User: The target is the circadian clock protein KaiB from Flavobacterium sp.

Target sequence: MSPKSTHAVENINKICNSYLADNYELEIVDISHQPQLAVEYQIIGIPTLVRLAPNPIRMILGDLSDTNKVLKILDISI

Starting nanobody, numbered sequentially: QVKLQESGGGLVQPGGSLRLSCASSVPLRSSKATGWYRQAPGKQRELVAGIKRDGKTTYADSVKGRFTISRDDAKNTVFLQMNSLTTEDTAVYYCNALFYGDYFQDLYWGQGTQVTVSS

Co-folded model of the target and the binder:
Amino acid sequence: MSPKSTHAVENINKICNSYLADNYELEIVDISHQPQLAVEYQIIGIPTLVRLAPNPIRMILGDLSDTNKVLKILDISI
Amino acid sequence: QVKLQESGGGLVQPGGSLRLSCASSVPLRSSKATGWYRQAPGKQRELVAGIKRDGKTTYADSVKGRFTISRDDAKNTVFLQMNSLTTEDTAVYYCNALFYGDYFQDLYWGQGTQVTVSS
């Protein structure tokens, strides 16, 4: 797993634990093992975070290092 | 709120034709890409055809020469003309549209329309 992908997993886990309690489901996907998902979600690079709900499906490219920006993009209330 | 609504599905005999429409509640010229996908029972959703803002099109190999995607920006509608249909084309067909935001992308899906190719 690349350094950016490792940072993204760490960062999203921290965000989920800090701000969402148990009100989330998180799945880590190795896109090389499921390439059809890149087509379905039009993934343009890795790592990509995909928020499946609420509509619309929202995607963020990168390592998710700016916590406050991620919270705003995902519409997570503090 | 972007809403996409598919129409034009139905029952058709092998060799027949259908034209699917996907109406958008917002200008499709604002989208980065629009596309048609399909999902047959027990299978994964697959790309059928896509059209980018600049008009460049992409097709799955299984439909090349038989299907044509087009976009009418005045009607905010994307179309899929399907010719020479076979039973392998039976599926729920979905349209989608991809929009850019600040540091993110939003993907909207329609609800789907059933296409059944059967004698």
């Amino acid at each position: 797993m690349s350094p950016k992908s490792t940072h993204a997993v760490e960062n999203i886990n921290k965000i989920c634990n800090s701000y969402l309690a148990d009100n989330y489901e998180l799945e880590i996907v190795d896109i090389s093992h499921q390439p059809q998902l890149a087509v379905e979600y039009q993934i343009i690079g890795i790592p990509t975070l995909v928020r499946l709900a609420p509509n619309p499906i929202r995607m963020i490219l990168g390592d998710l290092s700016d916590t406050n920006k991620v919270l705003k993009i995902l519409d997570i209330s503090i | 709120q972007v809403k996409l609504q598919e129409s034009g599905g139905g029952l058709v005999q092998p060799g027949g034709s259908l034209r699917l429409s996907c109406a958008s509640s917002v200008p499709l010229r604002s989208s980065k890409a629009t596309g048609w996908y399909r999902q047959a029972p027990g299978k994964q959703r697959e790309l059928v055809a896509g059209i980018k803002r600049d008009g460049k099109t992409t097709y799955a190999d299984s439909v090349k020469g038989r299907f044509t995607i087009s976009r009418d920006d005045a009607k905010n509608t994307v179309f899929l003309q399907m010719n020479s249909l076979t039973t392998e084309d039976t599926a729920v067909y979905y349209c989608n549209a991809l929009f850019y935001g600040d540091y993110f992308q939003d993907l909207y899906w329609g609800q789907g329309t059933q296409v059944t190719v059967s004698s």

Model: All structures and binding effects discussed here are computed predictions, not experimental measurements.

User: What does changing the binder's glutamine 105 to serine do?

Model: It is predicted to be helpful, and this variant becomes the baseline. Both versions of this CDR3 residue form a backbone hydrogen bond with Met59, in a target strand. That bond needs no particular side chain, and the contacts don't explain the gain.

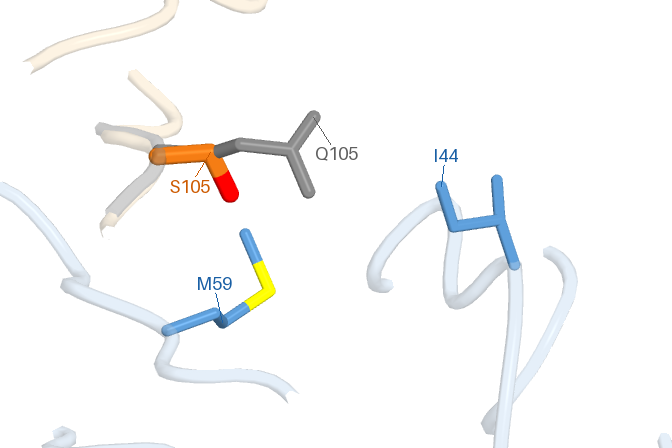
Glutamine 105 to serine near target Ile44 and Met59, with the old side chain gray, the new one orange and target residues blue. The close-ups each come from a single predicted structure, whose polar contacts are dashed; the text follows the consensus of the predictions, so the two can differ.

User: And tyrosine 103 to glycine?

Model: Predicted affinity increases, so the baseline adopts it. Tyr103 rests against target Lys69, whereas glycine only grazes Ile60, Lys69 and Ile73, and binder Asn96 loses a hydrogen bond to target Gln42. Since contacts are lost, the benefit may come from glycine letting CDR3 bend more easily.

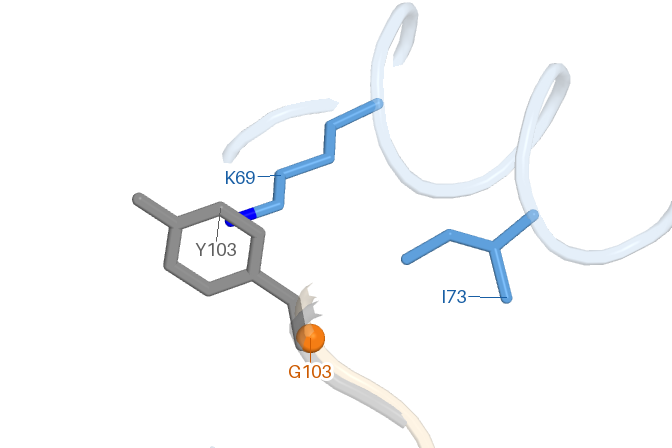
Tyrosine 103 to glycine, with target Lys69 and Ile73.

User: What about phenylalanine 104 to leucine?

Model: This is predicted to be very harmful, so Phe104 stays. Both side chains lie against target Arg58 and Ile73. The variant even adds contacts, from binder Tyr100 to target Ile44 and from the Gly103 backbone to that of target Leu61. Perhaps a flat ring fits between arginine and isoleucine better than a branched chain.

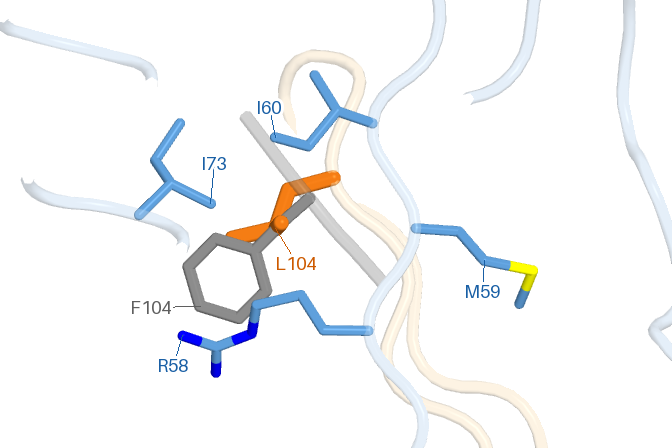
Phenylalanine 104 to leucine, with target Arg58, Met59, Ile60 and Ile73.

User: How about tyrosine 100 to arginine together with tyrosine 108 to aspartate?

Model: Predicted affinity decreases sharply, and the pair is dropped. In the baseline, Tyr100 only brushes target Ile44, while Tyr108 leans on target Pro56. The variant has no reliably modelled binding position. Losing the ring against proline is a plausible cause, but the two substitutions can't be separated here.

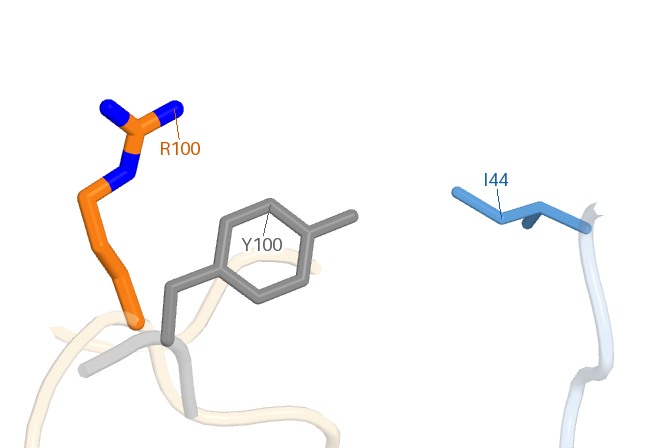
Tyrosine 100 to arginine near target Ile44, with the variant overlaid on the baseline pose.

User: What happens with alanine 33 to serine plus asparagine 96 to glutamine?

Model: The pair is predicted to be helpful and joins the baseline. Previously, Ala33 in CDR1 and Asn96 in CDR3 hardly reach the target. Now Ser33 and Gln96 each hydrogen-bond to Gln42 in a target loop, and Gln96 also bonds to the backbone of target Glu40. An added hydroxyl and a longer amide seem to suit this polar patch, though neither can be credited alone.

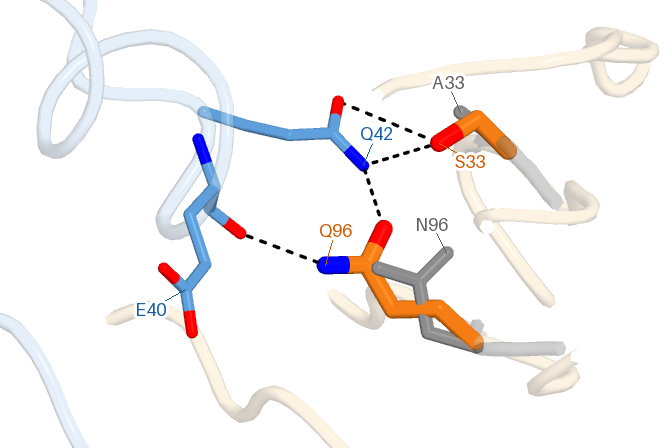
Alanine 33 to serine and asparagine 96 to glutamine, with target Glu40 and Gln42.

User: And aspartate 106 to glutamate?

Model: Predicted affinity decreases, so Asp106 remains. Both acids touch target Pro56 and form a salt bridge with Arg58, and glutamate also presses against that arginine. The contacts show no loss, but a longer, more flexible side chain may cost more to hold in place.

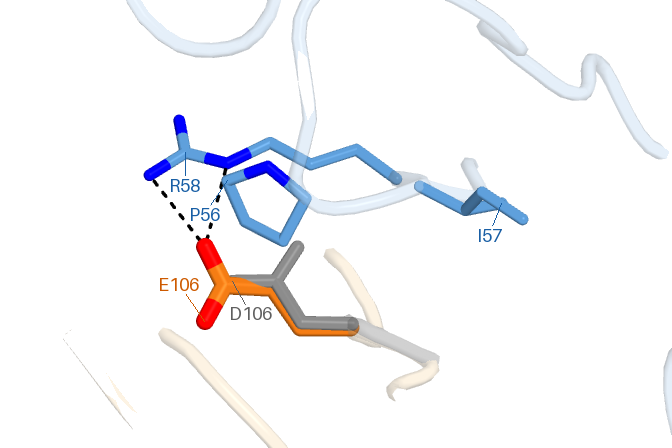
Aspartate 106 to glutamate, with target Pro56, Ile57 and Arg58.

User: What about tyrosine 100 to leucine with aspartate 106 to proline?

Model: Together they are predicted to be very harmful, and neither is kept. The complex can't be modelled with confidence. Tyr100 has little contact to lose, whereas proline removes the charge that pairs with target Arg58 and constrains the backbone. That makes position 106 the likelier cause, though this variant doesn't isolate it.

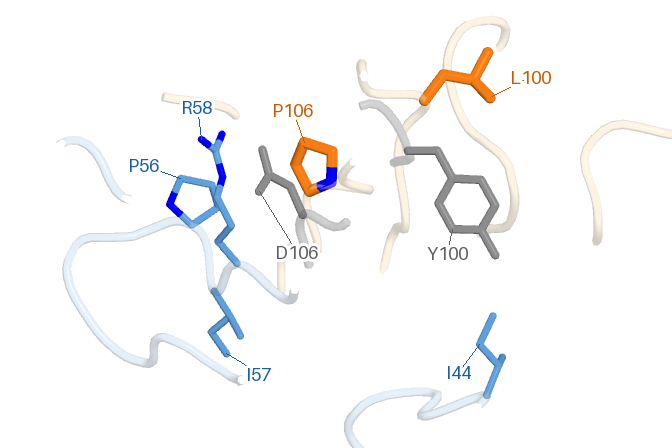
Tyrosine 100 to leucine and aspartate 106 to proline, overlaid on the baseline pose, with target Ile44, Pro56, Ile57 and Arg58.

User: How does aspartate 102 to tyrosine fare?

Model: There is a large decrease in predicted affinity, and the baseline stands. Asp102 skims Lys69 and Ile73 on a target helix, while tyrosine finds no consistent contact. Aspartate may offer a loose attraction to the lysine or support the loop's shape, but such light contacts leave the size of the loss unexplained.

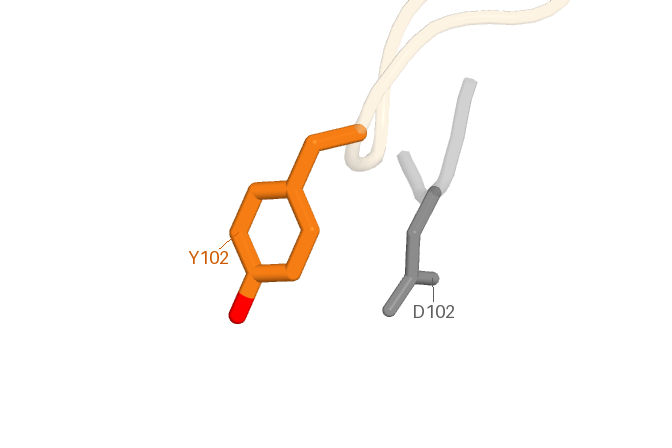
Aspartate 102 to tyrosine, with the baseline binder overlaid on the variant's pose and no target residue near enough to draw.

User: And leucine 107 to alanine?

Model: It is predicted to be very harmful, so leucine stays. Leu107 nestles against target Tyr41 and Ile57. Alanine keeps the backbone hydrogen bond to Ile57 but loses that packing, probably leaving a hydrophobic gap. A new hydrogen bond from binder Tyr37 to target Gln42 doesn't compensate.

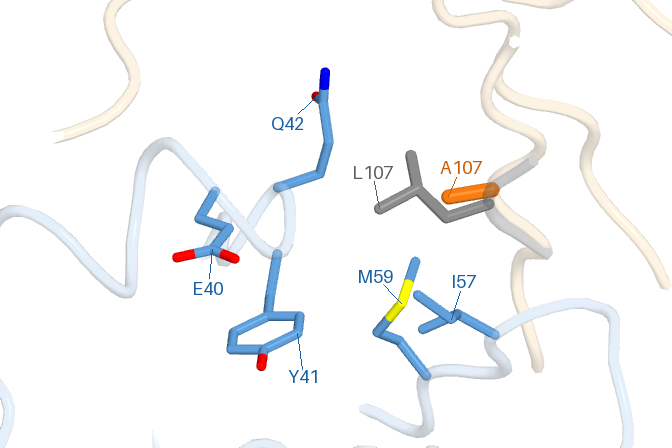
Leucine 107 to alanine, with target Glu40, Tyr41, Gln42, Ile57 and Met59.

User: What does phenylalanine 104 to tyrosine do?

Model: This substitution is predicted to be harmless, but without a clear gain the baseline keeps Phe104. Tyrosine meets the same target residues, Arg58 and Ile73. Set beside the leucine variant, this suggests that the aromatic ring matters and an added hydroxyl makes little difference.

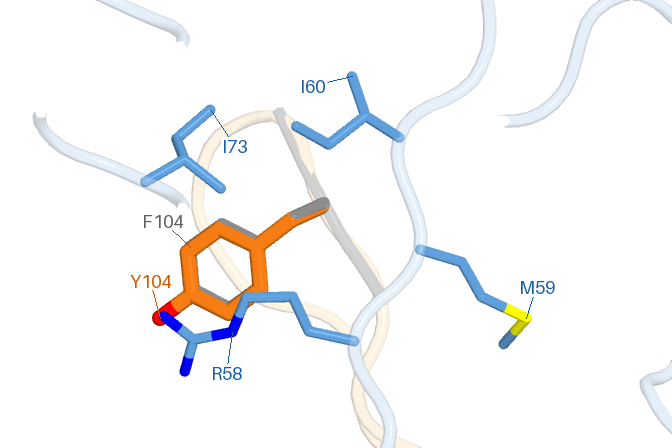
Phenylalanine 104 to tyrosine, with target Arg58, Met59, Ile60 and Ile73.

User: What about aspartate 106 to methionine?

Model: Predicted affinity decreases steeply, and the variant is set aside. No dependable binding position emerges. Neutral methionine cannot replace the salt bridge to target Arg58. Since glutamate costs less, charge appears to matter most here, with length secondary.

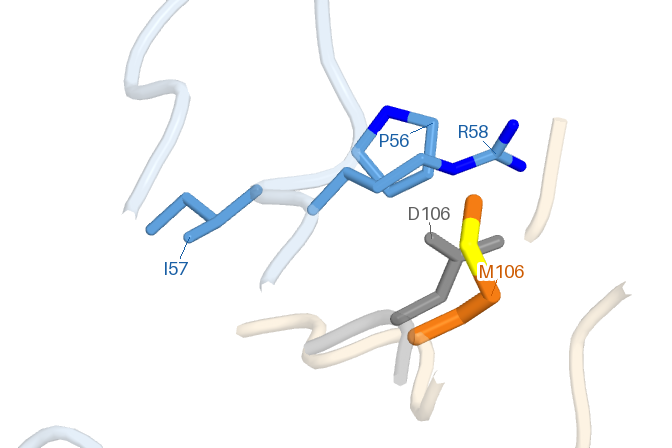
Aspartate 106 to methionine, overlaid on the baseline pose, with target Pro56, Ile57 and Arg58.

User: And leucine 107 to glutamate with tyrosine 108 to methionine?

Model: The combination is predicted to be very harmful and isn't carried forward. Its placement on the target is uncertain. It puts a charge where leucine meets target Tyr41 and Ile57, and removes the ring beside Pro56. Either change could be responsible.

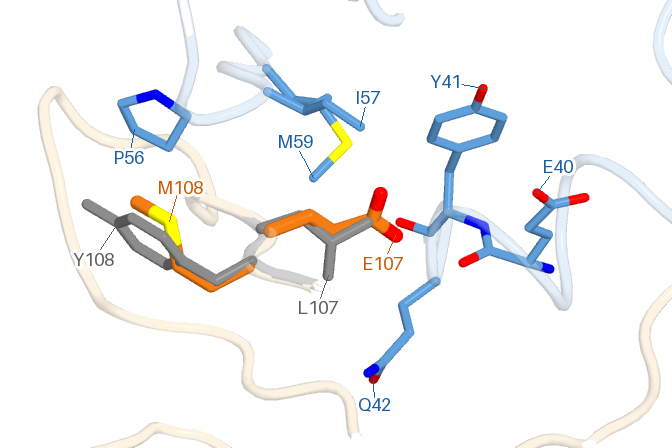
Leucine 107 to glutamate and tyrosine 108 to methionine, overlaid on the baseline pose, with target Glu40, Tyr41, Gln42, Pro56, Ile57 and Met59.

User: How about tyrosine 100 to valine?

Model: Predicted affinity is about unchanged, and Tyr100 is retained. Valine gives up the faint contact with target Ile44 and makes no lasting replacement, so that contact seems to contribute little.

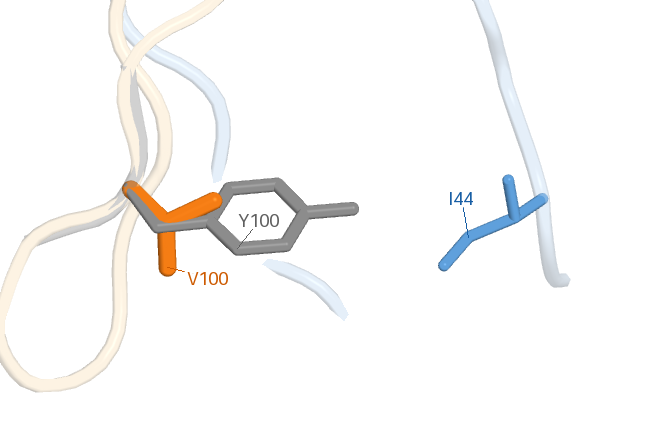
Tyrosine 100 to valine, with target Ile44.

User: And phenylalanine 104 to aspartate?

Model: A large decrease in predicted affinity rules it out, and the model cannot settle on a binding position. Although target Arg58 is nearby, a small charged side chain presumably can't replace a ring spanning that arginine and the hydrophobic Ile73.

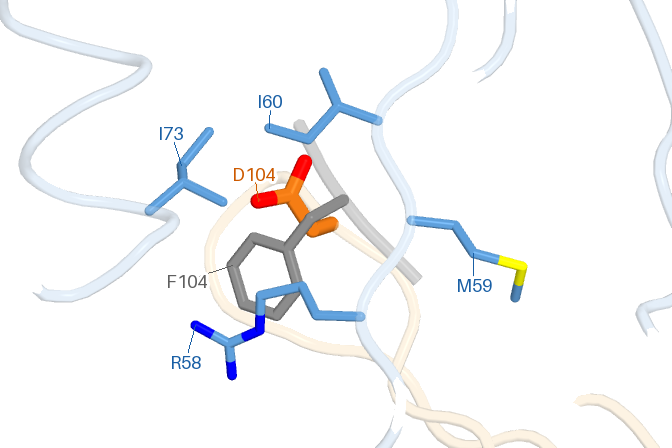
Phenylalanine 104 to aspartate, overlaid on the baseline pose, with target Arg58, Met59, Ile60 and Ile73.

User: What happens with leucine 107 to methionine plus tyrosine 108 to arginine?

Model: This pair is predicted to be very harmful, leaving the baseline as it is. Met107 keeps leucine's contacts and adds target Met59, while Arg108 still touches Pro56. However, the binder's framework Trp109 loses its contact with target Glu40. The segment may sit less well, though the contacts don't reveal which substitution is responsible.

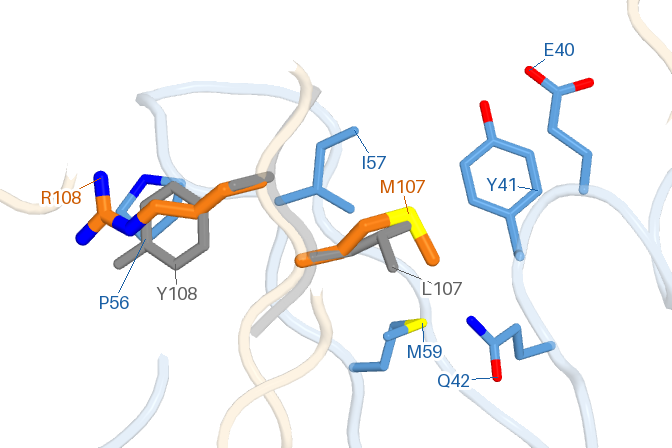
Leucine 107 to methionine and tyrosine 108 to arginine, with target Glu40, Tyr41, Gln42, Pro56, Ile57 and Met59.

User: What about tyrosine 108 to serine?

Model: Predicted affinity decreases greatly, so tyrosine stays. Serine has no stable target contact, whereas tyrosine lies against Pro56. Aromatic rings often stack well on proline, and losing this ring may also contribute to the results for the pairs that replace Tyr108.

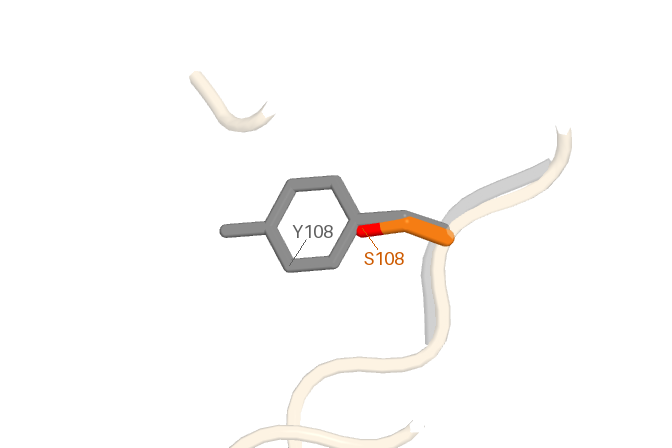
Tyrosine 108 to serine, with the baseline binder overlaid on the variant's pose and no target residue near enough to draw.

User: And tyrosine 100 to asparagine?

Model: It is predicted to be harmless, though it doesn't displace the baseline. Like valine, asparagine makes no persistent contact in place of the light touch on target Ile44. Tolerance of both suggests that the earlier pairs involving position 100 suffer mainly from their other substitution.

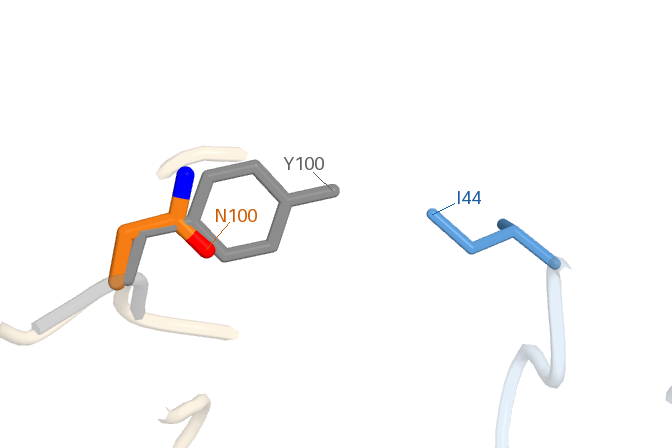
Tyrosine 100 to asparagine, with target Ile44.

User: What does glutamine 96 to lysine do?

Model: The change is predicted to be very harmful, and Gln96 is kept. Lysine still hydrogen-bonds to target Gln42 and lies against it, but loses the bond to the Glu40 backbone. Binder Tyr37 also loses its bond to the backbone of target Val39. Glutamine's amide, which can both donate and accept hydrogen bonds, probably fits this network better.

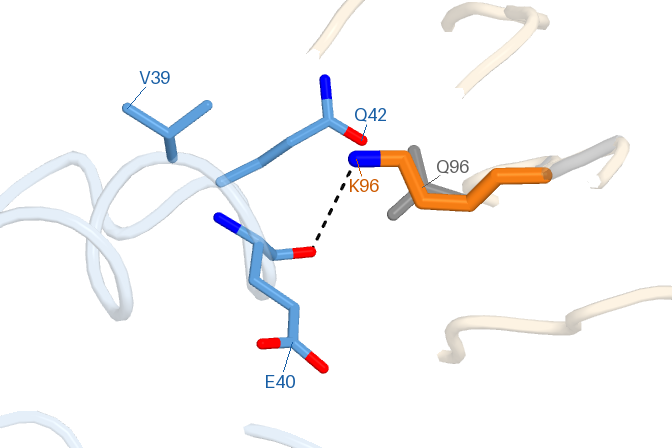
Glutamine 96 to lysine, with target Val39, Glu40 and Gln42.

User: Which design is best overall, and what does this target want from a binder?

Model: The best combines alanine 33 to serine, asparagine 96 to glutamine, tyrosine 103 to glycine and glutamine 105 to serine. Its predicted affinity is far higher than the starting design's, and its interface is modelled confidently.

Final sequence: QVKLQESGGGLVQPGGSLRLSCASSVPLRSSKSTGWYRQAPGKQRELVAGIKRDGKTTYADSVKGRFTISRDDAKNTVFLQMNSLTTEDTAVYYCQALFYGDGFSDLYWGQGTQVTVSS

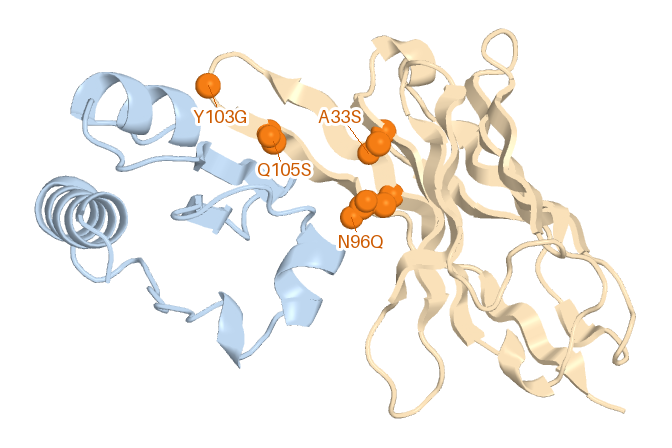
The whole final complex, with the target pale blue, the binder pale orange and side chains that differ from the start as orange spheres.

The predictions favor a CDR3 that runs along the target's strand, with binder positions 105 and 107 making backbone hydrogen bonds to Met59 and Ile57. Around these, they favor an aromatic ring at 104 against target Arg58 and Ile73, a short acid at 106 for Arg58, leucine at 107 against Tyr41 and Ile57, and tyrosine at 108 on Pro56.

At the polar patch around target Gln42, they favor binder Ser33 and Gln96 together, with Leu98 alongside. In the framework, Tyr37, Gln44 and Trp109 meet target Val39, Gln36 and Glu40, respectively. Glycine suits binder position 103, serine suits 105, and 100 tolerates valine or asparagine.

The predictions argue against removing the ring at 104, lengthening or neutralizing the acid at 106, shrinking 107 or 108, and placing lysine at 96 or tyrosine at 102.